Researcher: The target is the protein with UniProt accession A7UA95.

Target sequence: ASLSLLSISDLVPDLQFIFFWMSNAIEILYFIQQKSPAYMQTIELMDDKAGSKESLLSATISANEEAMTILEEVIMYTFQQCVYYITKTLYVVLPGLLDCNPFGTEPSSEQCRRAAGVCVCAVCVMPEAVRRVVSVFQTTSDLLQQYQVHSEIQSQMFAYLFFFTNVSLFNQLIDKGPARGWFQRSRVLQIQASVKILLDWAKGAGHNHLAQKFFAKFCSTVTILASPPQQLSQMSWKALCAEHPSLKPVQLHRILTQYQLMAELGPLPIWQPSSEDEAYIYRTVDLLESFENH

Starting minibinder: SDEAERMAEDARRMIEEAQRLAEQGNHEEAIRLLTEAAEIAARSGDPYLIAKVAIEALVIALQTGDEDVIRRAEEALRRAEELMRS

Predicted structure:
């Protein structure tokens, strides 16, 4: 299949194998950690007049350290492989969030069409592009639960997926947005609605705190761009920085520049950077985010 | 035991070489070497060594689509789990 048609369901068998072995390695690691102190204590209580007790204790410590090192490497490696496959799919489907129209989608079923006048069914209005993204997150959640992966590992996985989503959408918006018309108000409101669907999924799945932390830059960008002009133009630079701490000065400056152009608020600068930020608003090396900073 | 330690060292060297071969794109030789390491790991009875070899082989096999290696790796990890629980 082409890269544009890649589906998370095609990767499920591969992910099942990797999650299975990651979960087993984690379980084995915890077993060793729980049993090692008791075994060491057993050695300490041995009646050892011949002096071999010290050699046995040293060998046991070394064997435990080697075993835990190997298992930690296996866990890290399998985690990285899961992330690789999942983010490969996310990379393909995320751009669709920027182009879809969540308000204009016809109901997908006859039952939803019949109720369209008073329809409250979120499934009926979910655009295909948003559904593909949510499906990646939902499938990942289902697999992690199926294999009973430790909750801390699950949190790390979703933290990275939200980080990846954040970087991917932010960079594309900044880089391609002017040429694609993504800064136009009607388009921004459509993007905001699509993002809300993903955020609602994150809240329902118990990951709201991870989305708030790691998806913050893109969400802040959309919030600023969606603001009514009278409200935004009355806010100082300092107030905007305080409300949107995830945005670097160069990023905030670029977003406000595009906003001023889109809202036709004239050529004169409206927002005056603080003196400490003034040196940084033109640092284009800081404009785009790196996928390596997680 | 001296023999068990030697087997583990031999298997570890094979794993490191297989990783190097896989990084160079020589997946066929990496799998051959990991298959040899898996035999040593199985004889050793060391479940952690068995698991390590199986995971390394599985990652390569998923990239190449080698279903036979996938099945053997799955069996080896089940065996390692059983040994750890006993």
């Amino acid at each position: 299949a082409s890269l544009s048609l890649l589906s998370i369901s095609d990767l499920v068998p591969d992910l099942q194998f990797i999650f299975f072995w990651m979960s087993n390695a984690i379980e084995i690691l915890y077993f060793i950690q729980q049993k090692s102190p008791a075994y060491m204590q057993t050695i300490e209580l041995m009646d050892d007049k011949a002096g071999s007790k010290e050699s046995l204790l040293s060998a046991t410590i070394s064997a435990n350290e080697e075993a835990m090192t190997i298992l930690e490497e296996v866990i890290m490696y399998t985690f990285q492989q899961c992330v690789y496959y999942i983010t490969k799919t996310l990379y393909v489907v995320l751009p669709g969030l920027l182009d879809c129209n969540p308000f204009g989608t016809e109901p997908s079923s006859e039952q939803c069409r019949r109720a369209a006048g008073v329809c409250v069914c979120a499934v009926c209005v979910m655009p295909e592009a948003v559904r593909r993204v949510v499906s990646v997150f939902q499938t990942t959640s289902d697999l992690l639960q199926q294999y009973q992966v430790h909750s801390e590992i699950q949190s790390q996985m979703f933290a990275y997926l939200f980080f990846f989503t954040n970087v991917s959408l932010f960079n594309q918006l900044i880089d391609k947005g002017p040429a694609r018309g993504w800064f136009q108000r009607s388009r921004v409101l459509q993007i905001q609605a699509s993002v809300k669907i993903l955020l609602d999924w994150a809240k329902g799945a118990g990951h709201n705190h991870l989305a708030q932390k790691f998806f913050a830059k893109f969400c802040s960008t959309v919030t600023i761009l969606a603001s009514p002009p009278q409200q935004l133009s009355q806010m100082s630079w300092k107030a905007l920085c305080a409300e949107h701490p995830s945005l670097k000065p160069v990023q905030l400056h670029r977003i406000l520049t595009q906003y001023q152009l889109m809202a036709e608020l004239g050529p004169l600068p409206i927002w005056q950077p603080s003196s400490e930020d003034e040196a940084y608003i033109y640092r284009t090396v800081d404009l785009l985010e790196s996928f390596e900073n997680h | 035991s001296d023999e068990a330690e030697r087997m583990a060292e031999d298997a570890r060297r094979m794993i490191e070489e297989a990783q190097r071969l896989a990084e160079q794109g020589n997946h066929e030789e990496a799998i051959r070497l990991l298959t040899e390491a898996a035999e040593i790991a199985a004889r050793s009875g060391d479940p952690y060594l068995i698991a390590k070899v199986a995971i390394e082989a599985l990652v390569i096999a998923l990239q190449t689509g080698d279903e036979d290696v996938i099945r053997r790796a799955e069996e080896a990890l089940r065996r390692a789990e059983e040994l750890m629980r006993s």

All structures and binding outcomes here are computed predictions, not measurements.

How would you describe the impact of I70M, A73I and L77M on binding?

Modeller: Negligible, by the predictions. These substitutions change the shape of helix 4's hydrophobic surface, but neither design docks convincingly, so there are no contacts to compare. The starting design remains our reference, the best so far.

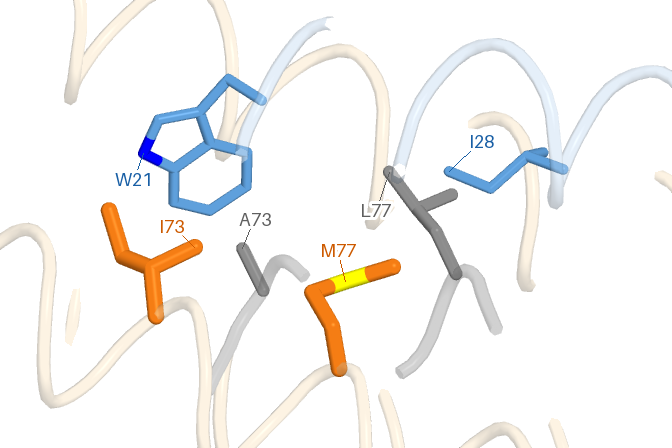
A73I and L77M near target Trp21 and Ile28, with the old binder laid onto the new pose, old side chains gray, new ones orange and target residues blue. Each close-up shows one of several predicted models, with close polar atoms joined by dashes; the text follows the consensus of the predictions, so the two can differ.

Researcher: Is the binder improved by Y48M, L58Y, R78F and M84Y?

Modeller: It appears not; predicted binding is just as poor. Redistributing aromatic side chains over helices 3 and 4 still yields no reliable placement on the target. The reference stays.

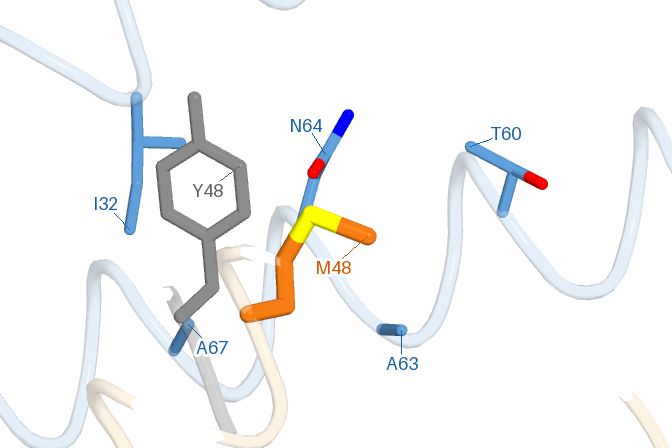
Y48M near target Ile32, Thr60, Ala63, Asn64 and Ala67, with the old binder laid onto the new pose.

Researcher: Say what I55L, L58I, V59I and E81R do to the interaction.

Modeller: They are predicted to tighten it. The helix 3 substitutions reshape hydrophobic side chains, while E81R reverses a charge on helix 4. The docking remains uncertain, so contacts cannot explain the gain or assign it to one substitution. This variant becomes the reference.

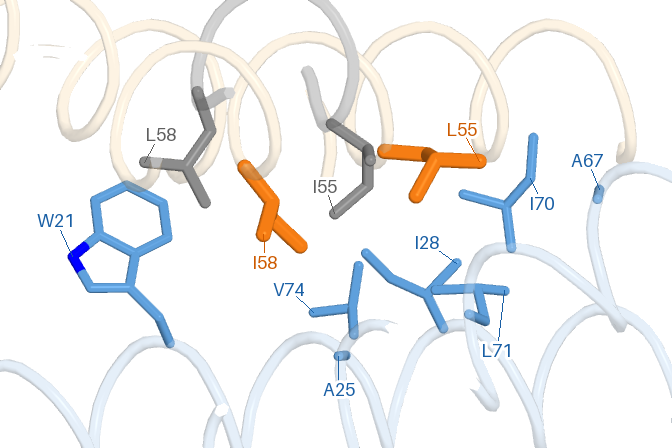
I55L and L58I near target Trp21, Ala25, Ile28, Ile70 and Leu71, with the old binder laid onto the new pose.

Researcher: Describe the change in predicted affinity resulting from E9L.

Modeller: Predicted affinity holds steady. Leucine replaces an acidic residue on helix 1, and the binder still has no well-defined position on the target. The substitution is dropped.

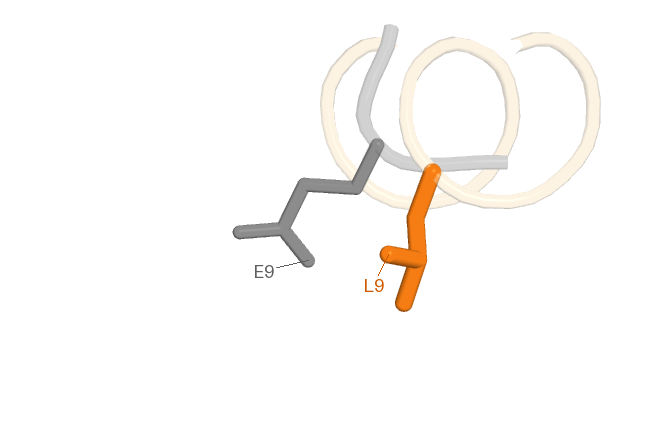
E9L, with no target residue close enough to be drawn.

Researcher: In which direction do I59V and R81K push binding?

Modeller: Sharply upward in the prediction, and a credible interface now appears. Val59, restored on helix 3, just grazes target Ile70 and Val74. Lys81 on helix 4 forms a hydrogen bond to target Asn24 and a salt bridge with target Glu27.

Arginine is also positive, so charge alone cannot explain this. Lysine may fit that polar patch better, or the smaller valine may let the helices settle together, but the effects cannot be separated. Both substitutions enter the reference.

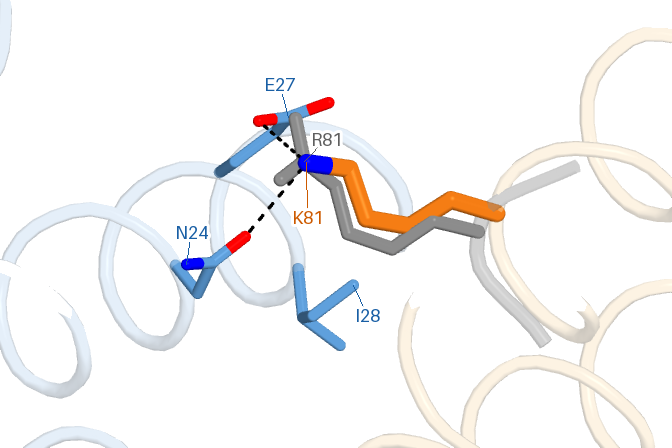
R81K beside target Asn24, Glu27 and Ile28.

Researcher: Say we engineer M84I into the binder. Gain, loss, or no real change?

Modeller: No real change in predicted binding. Met84 on helix 4 rests against target Ile28 and Phe31, whereas the shorter isoleucine reaches only Phe31. Elsewhere, binder Tyr48 picks up target Phe31 and binder Leu62 picks up target Phe17, which may compensate. The reference keeps methionine.

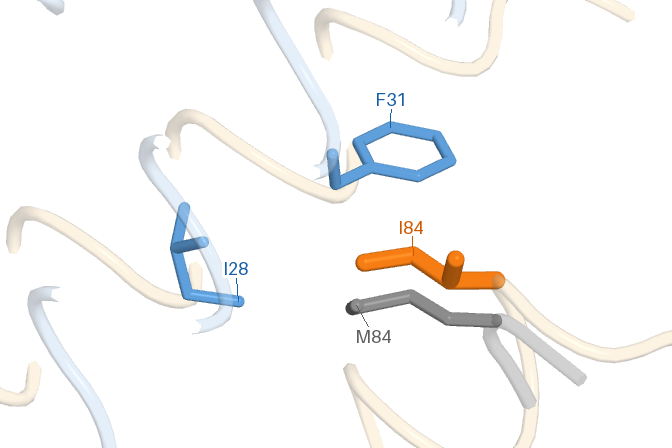
M84I beside target Ile28 and Phe31.

Researcher: What is the impact of E5K, R12L and K81E?

Modeller: Strongly negative for predicted binding, and the binder no longer docks reliably. In the reference, Glu5 and Arg12 on helix 1 make no lasting target contact, while Lys81 engages target Asn24 and Glu27. Putting an acid next to Glu27 is a plausible cause, but the helix 1 substitutions may contribute. None is kept.

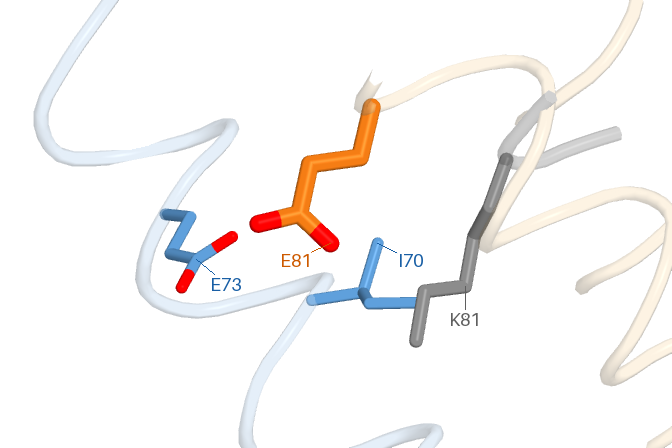
K81E with target Ile70 and Glu73, with the old binder laid onto the new pose.

Researcher: Is the binder improved by K52M, I60A and K81E?

Modeller: It appears not; predicted binding probably worsens. Glu81 gives up lysine's bonds to target Asn24 and Glu27 and sits close to the like charge of Glu27. On helix 3, Met52 lies against target Glu66 and Ala67, where Lys52 has no consistent contact, and position 60 stays out of the interface. Binder Leu62 also gains target Tyr77.

Repulsion may outweigh the added packing. Still, this variant docks with Glu81, so that residue does not always abolish the pose. The reference is unchanged.

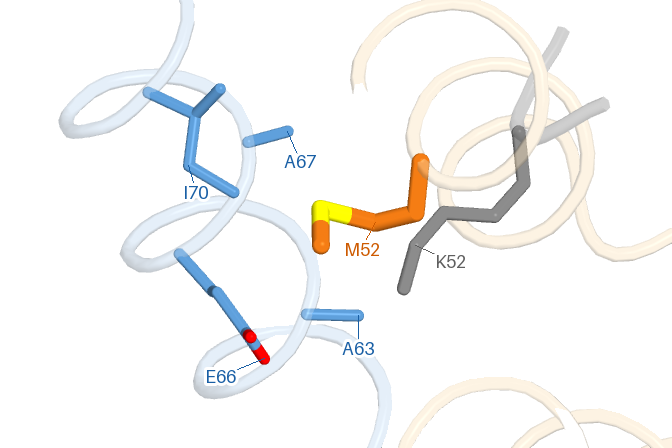
K52M near target Ala63, Glu66, Ala67 and Ile70.

Researcher: Say what L55I does to the interaction.

Modeller: It tightens the modelled interaction slightly. Either side chain at this helix 3 position nestles against target Ala67, Ile70 and Leu71. The differences lie nearby: binder Pro47 gains target Lys35, and binder Tyr48 gains packing with target Ala63 and a hydrogen bond to Asn64, while losing one to the backbone of target Ser36.

Isoleucine branches closer to the backbone, which may subtly reseat the helix. This return to the starting residue becomes the reference.

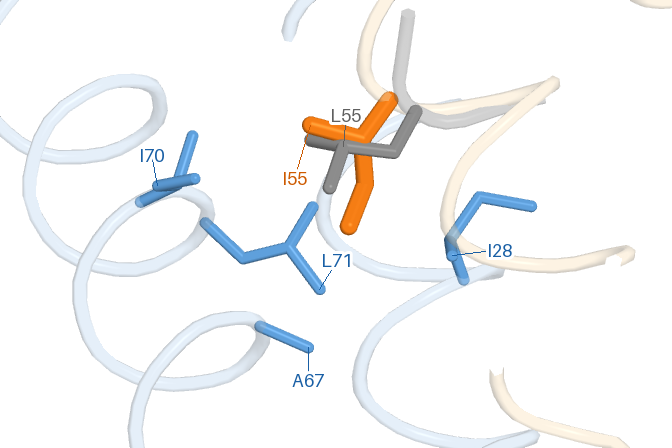
L55I among target Ile28, Ala67, Ile70 and Leu71.

Researcher: Describe the change in predicted affinity from A38V.

Modeller: Predicted affinity stays about level. Neither residue at this helix 2 position engages the target. Elsewhere, binder Ile55 gains target Ile28 and binder Leu77 gains target Phe20, while binder Pro47 loses target Lys35 and binder Tyr48 loses target Ile32 and Ala63. Those shifts may cancel out. Ala38 stays.

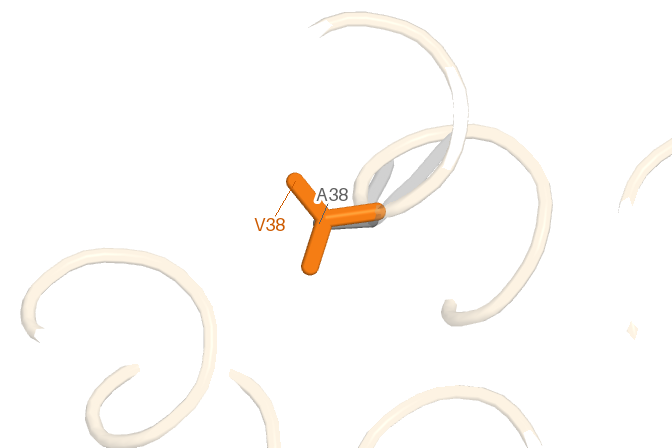
A38V, with no target residue near enough to be shown.

Researcher: In which direction do K52Y, I55M and L62Y push binding?

Modeller: Steeply downward, the prediction says, leaving no trustworthy pose. All three replace helix 3 interface residues. In the current reference, Lys52 forms a salt bridge with target Glu66, Ile55 meets target Ala67, Ile70 and Leu71, and Leu62 fits against target Phe17, Trp21 and Thr78.

Tyr52 removes a charge, Met55 is longer and more flexible, and Tyr62 brings bulk and a hydroxyl to a largely hydrophobic site. Any of these could be responsible, and none is carried forward.

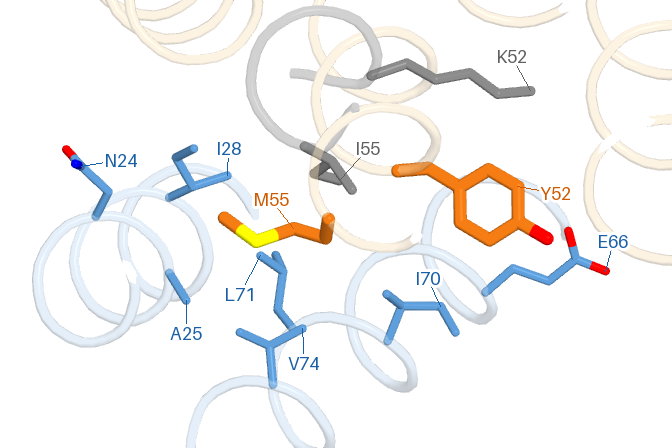
I55M and K52Y with target Asn24, Ile28, Glu66, Ile70 and Leu71.

Researcher: Suppose we introduce I50L. Gain, loss, or no real change?

Modeller: No real change is predicted. Position 50 on helix 3 makes no persistent target contact with either residue. Binder Ala51 loses target Phe31, and binder Lys52 loses its salt bridge with target Glu66, suggesting that neither contact is essential. The reference keeps Ile50.

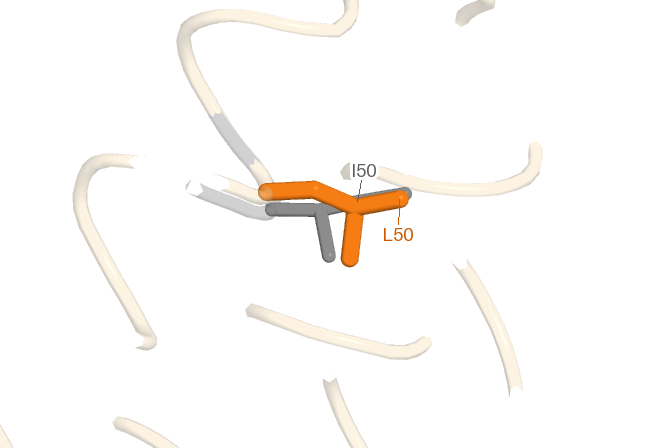
I50L, with no target residue within drawing range.

Researcher: How would you describe the impact of I50L together with A51V?

Modeller: Negligible for predicted binding. Leu50 again stays off the target, and Val51 on helix 3 touches target Phe31 and Ile32 just as alanine does, so its extra bulk finds no new partner. Binder Lys81 gains target Ile28, but binder Asp46 loses target Tyr39, and binder Pro47 loses target Phe31 and Lys35. Neither substitution is adopted.

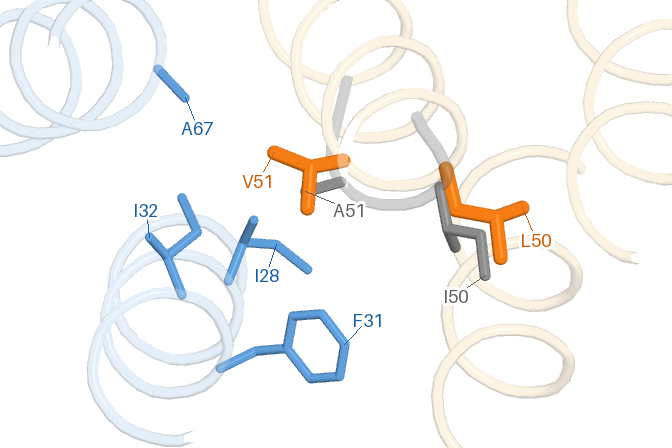
A51V and I50L with target Ile28, Phe31, Ile32 and Ala67.

Researcher: Is the binder improved by R85Y?

Modeller: It appears not; predicted binding barely moves. Arg85 on helix 4 forms a salt bridge with target Glu27. Tyrosine instead hydrogen-bonds to that glutamate and lies against it and target Phe31, perhaps an even trade. Binder Ala51 and Lys52 also lose their respective contacts with target Phe31 and Glu66. Arg85 stays.

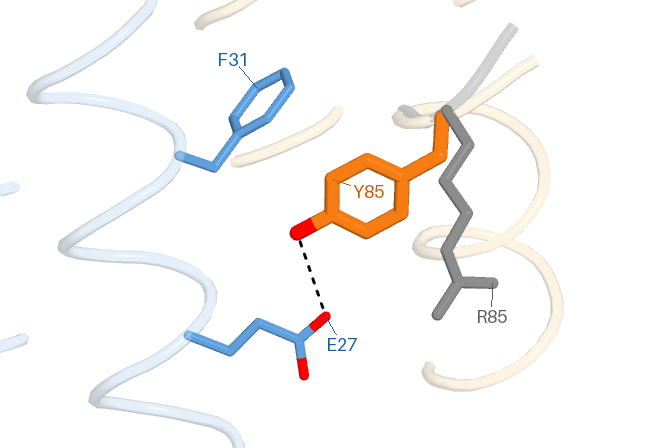
R85Y beside target Glu27 and Phe31.

Researcher: Which design is best overall?

Modeller: The reference established by L55I, which has a confidently modelled interface and far better predicted binding than the start. Because positions 55 and 59 revert, its only net substitutions are L58I and E81K, neither tested alone.

Final sequence: SDEAERMAEDARRMIEEAQRLAEQGNHEEAIRLLTEAAEIAARSGDPYLIAKVAIEAIVIALQTGDEDVIRRAEEALRRAKELMRS

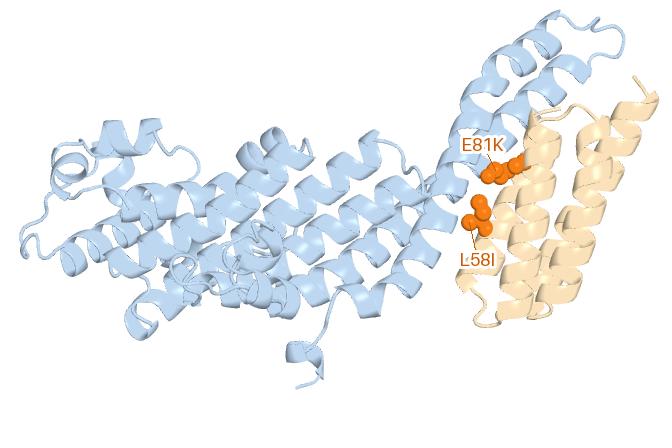
The final complex, with the target pale blue, the binder pale orange and the side chains changed by L58I and E81K as orange spheres.

Researcher: What does this target want from a binder?

Modeller: The predictions favor a hydrophobic face on helices 3 and 4, bordered by polar partners. Branched aliphatic side chains suit its middle: Ile55 against target Ala67, Ile70 and Leu71, Ile58 against target Trp21, Asn24 and Ala25, and Leu62 against target Phe17, Trp21 and Thr78. Binder Ala61, Glu74 and Leu77 further surround Trp21, while binder Ala51, Ala54 and Met84 cover the target's Ile28, Phe31 and Ile32 patch.

At one end, binder Pro47 and Tyr48 meet target Tyr39, with Tyr48 also hydrogen-bonding to target Ser36 and Asn64. Along helix 4, lysine is favored at 81, facing target Asn24 and Glu27.

Binder positions 51, 84 and 85 tolerate the alternatives tried, and hydrophobic substitutions at 9, 38 and 50 bring no predicted gain. The predictions argue against an acid at 81, and against combining tyrosines at 52 and 62 with methionine at 55.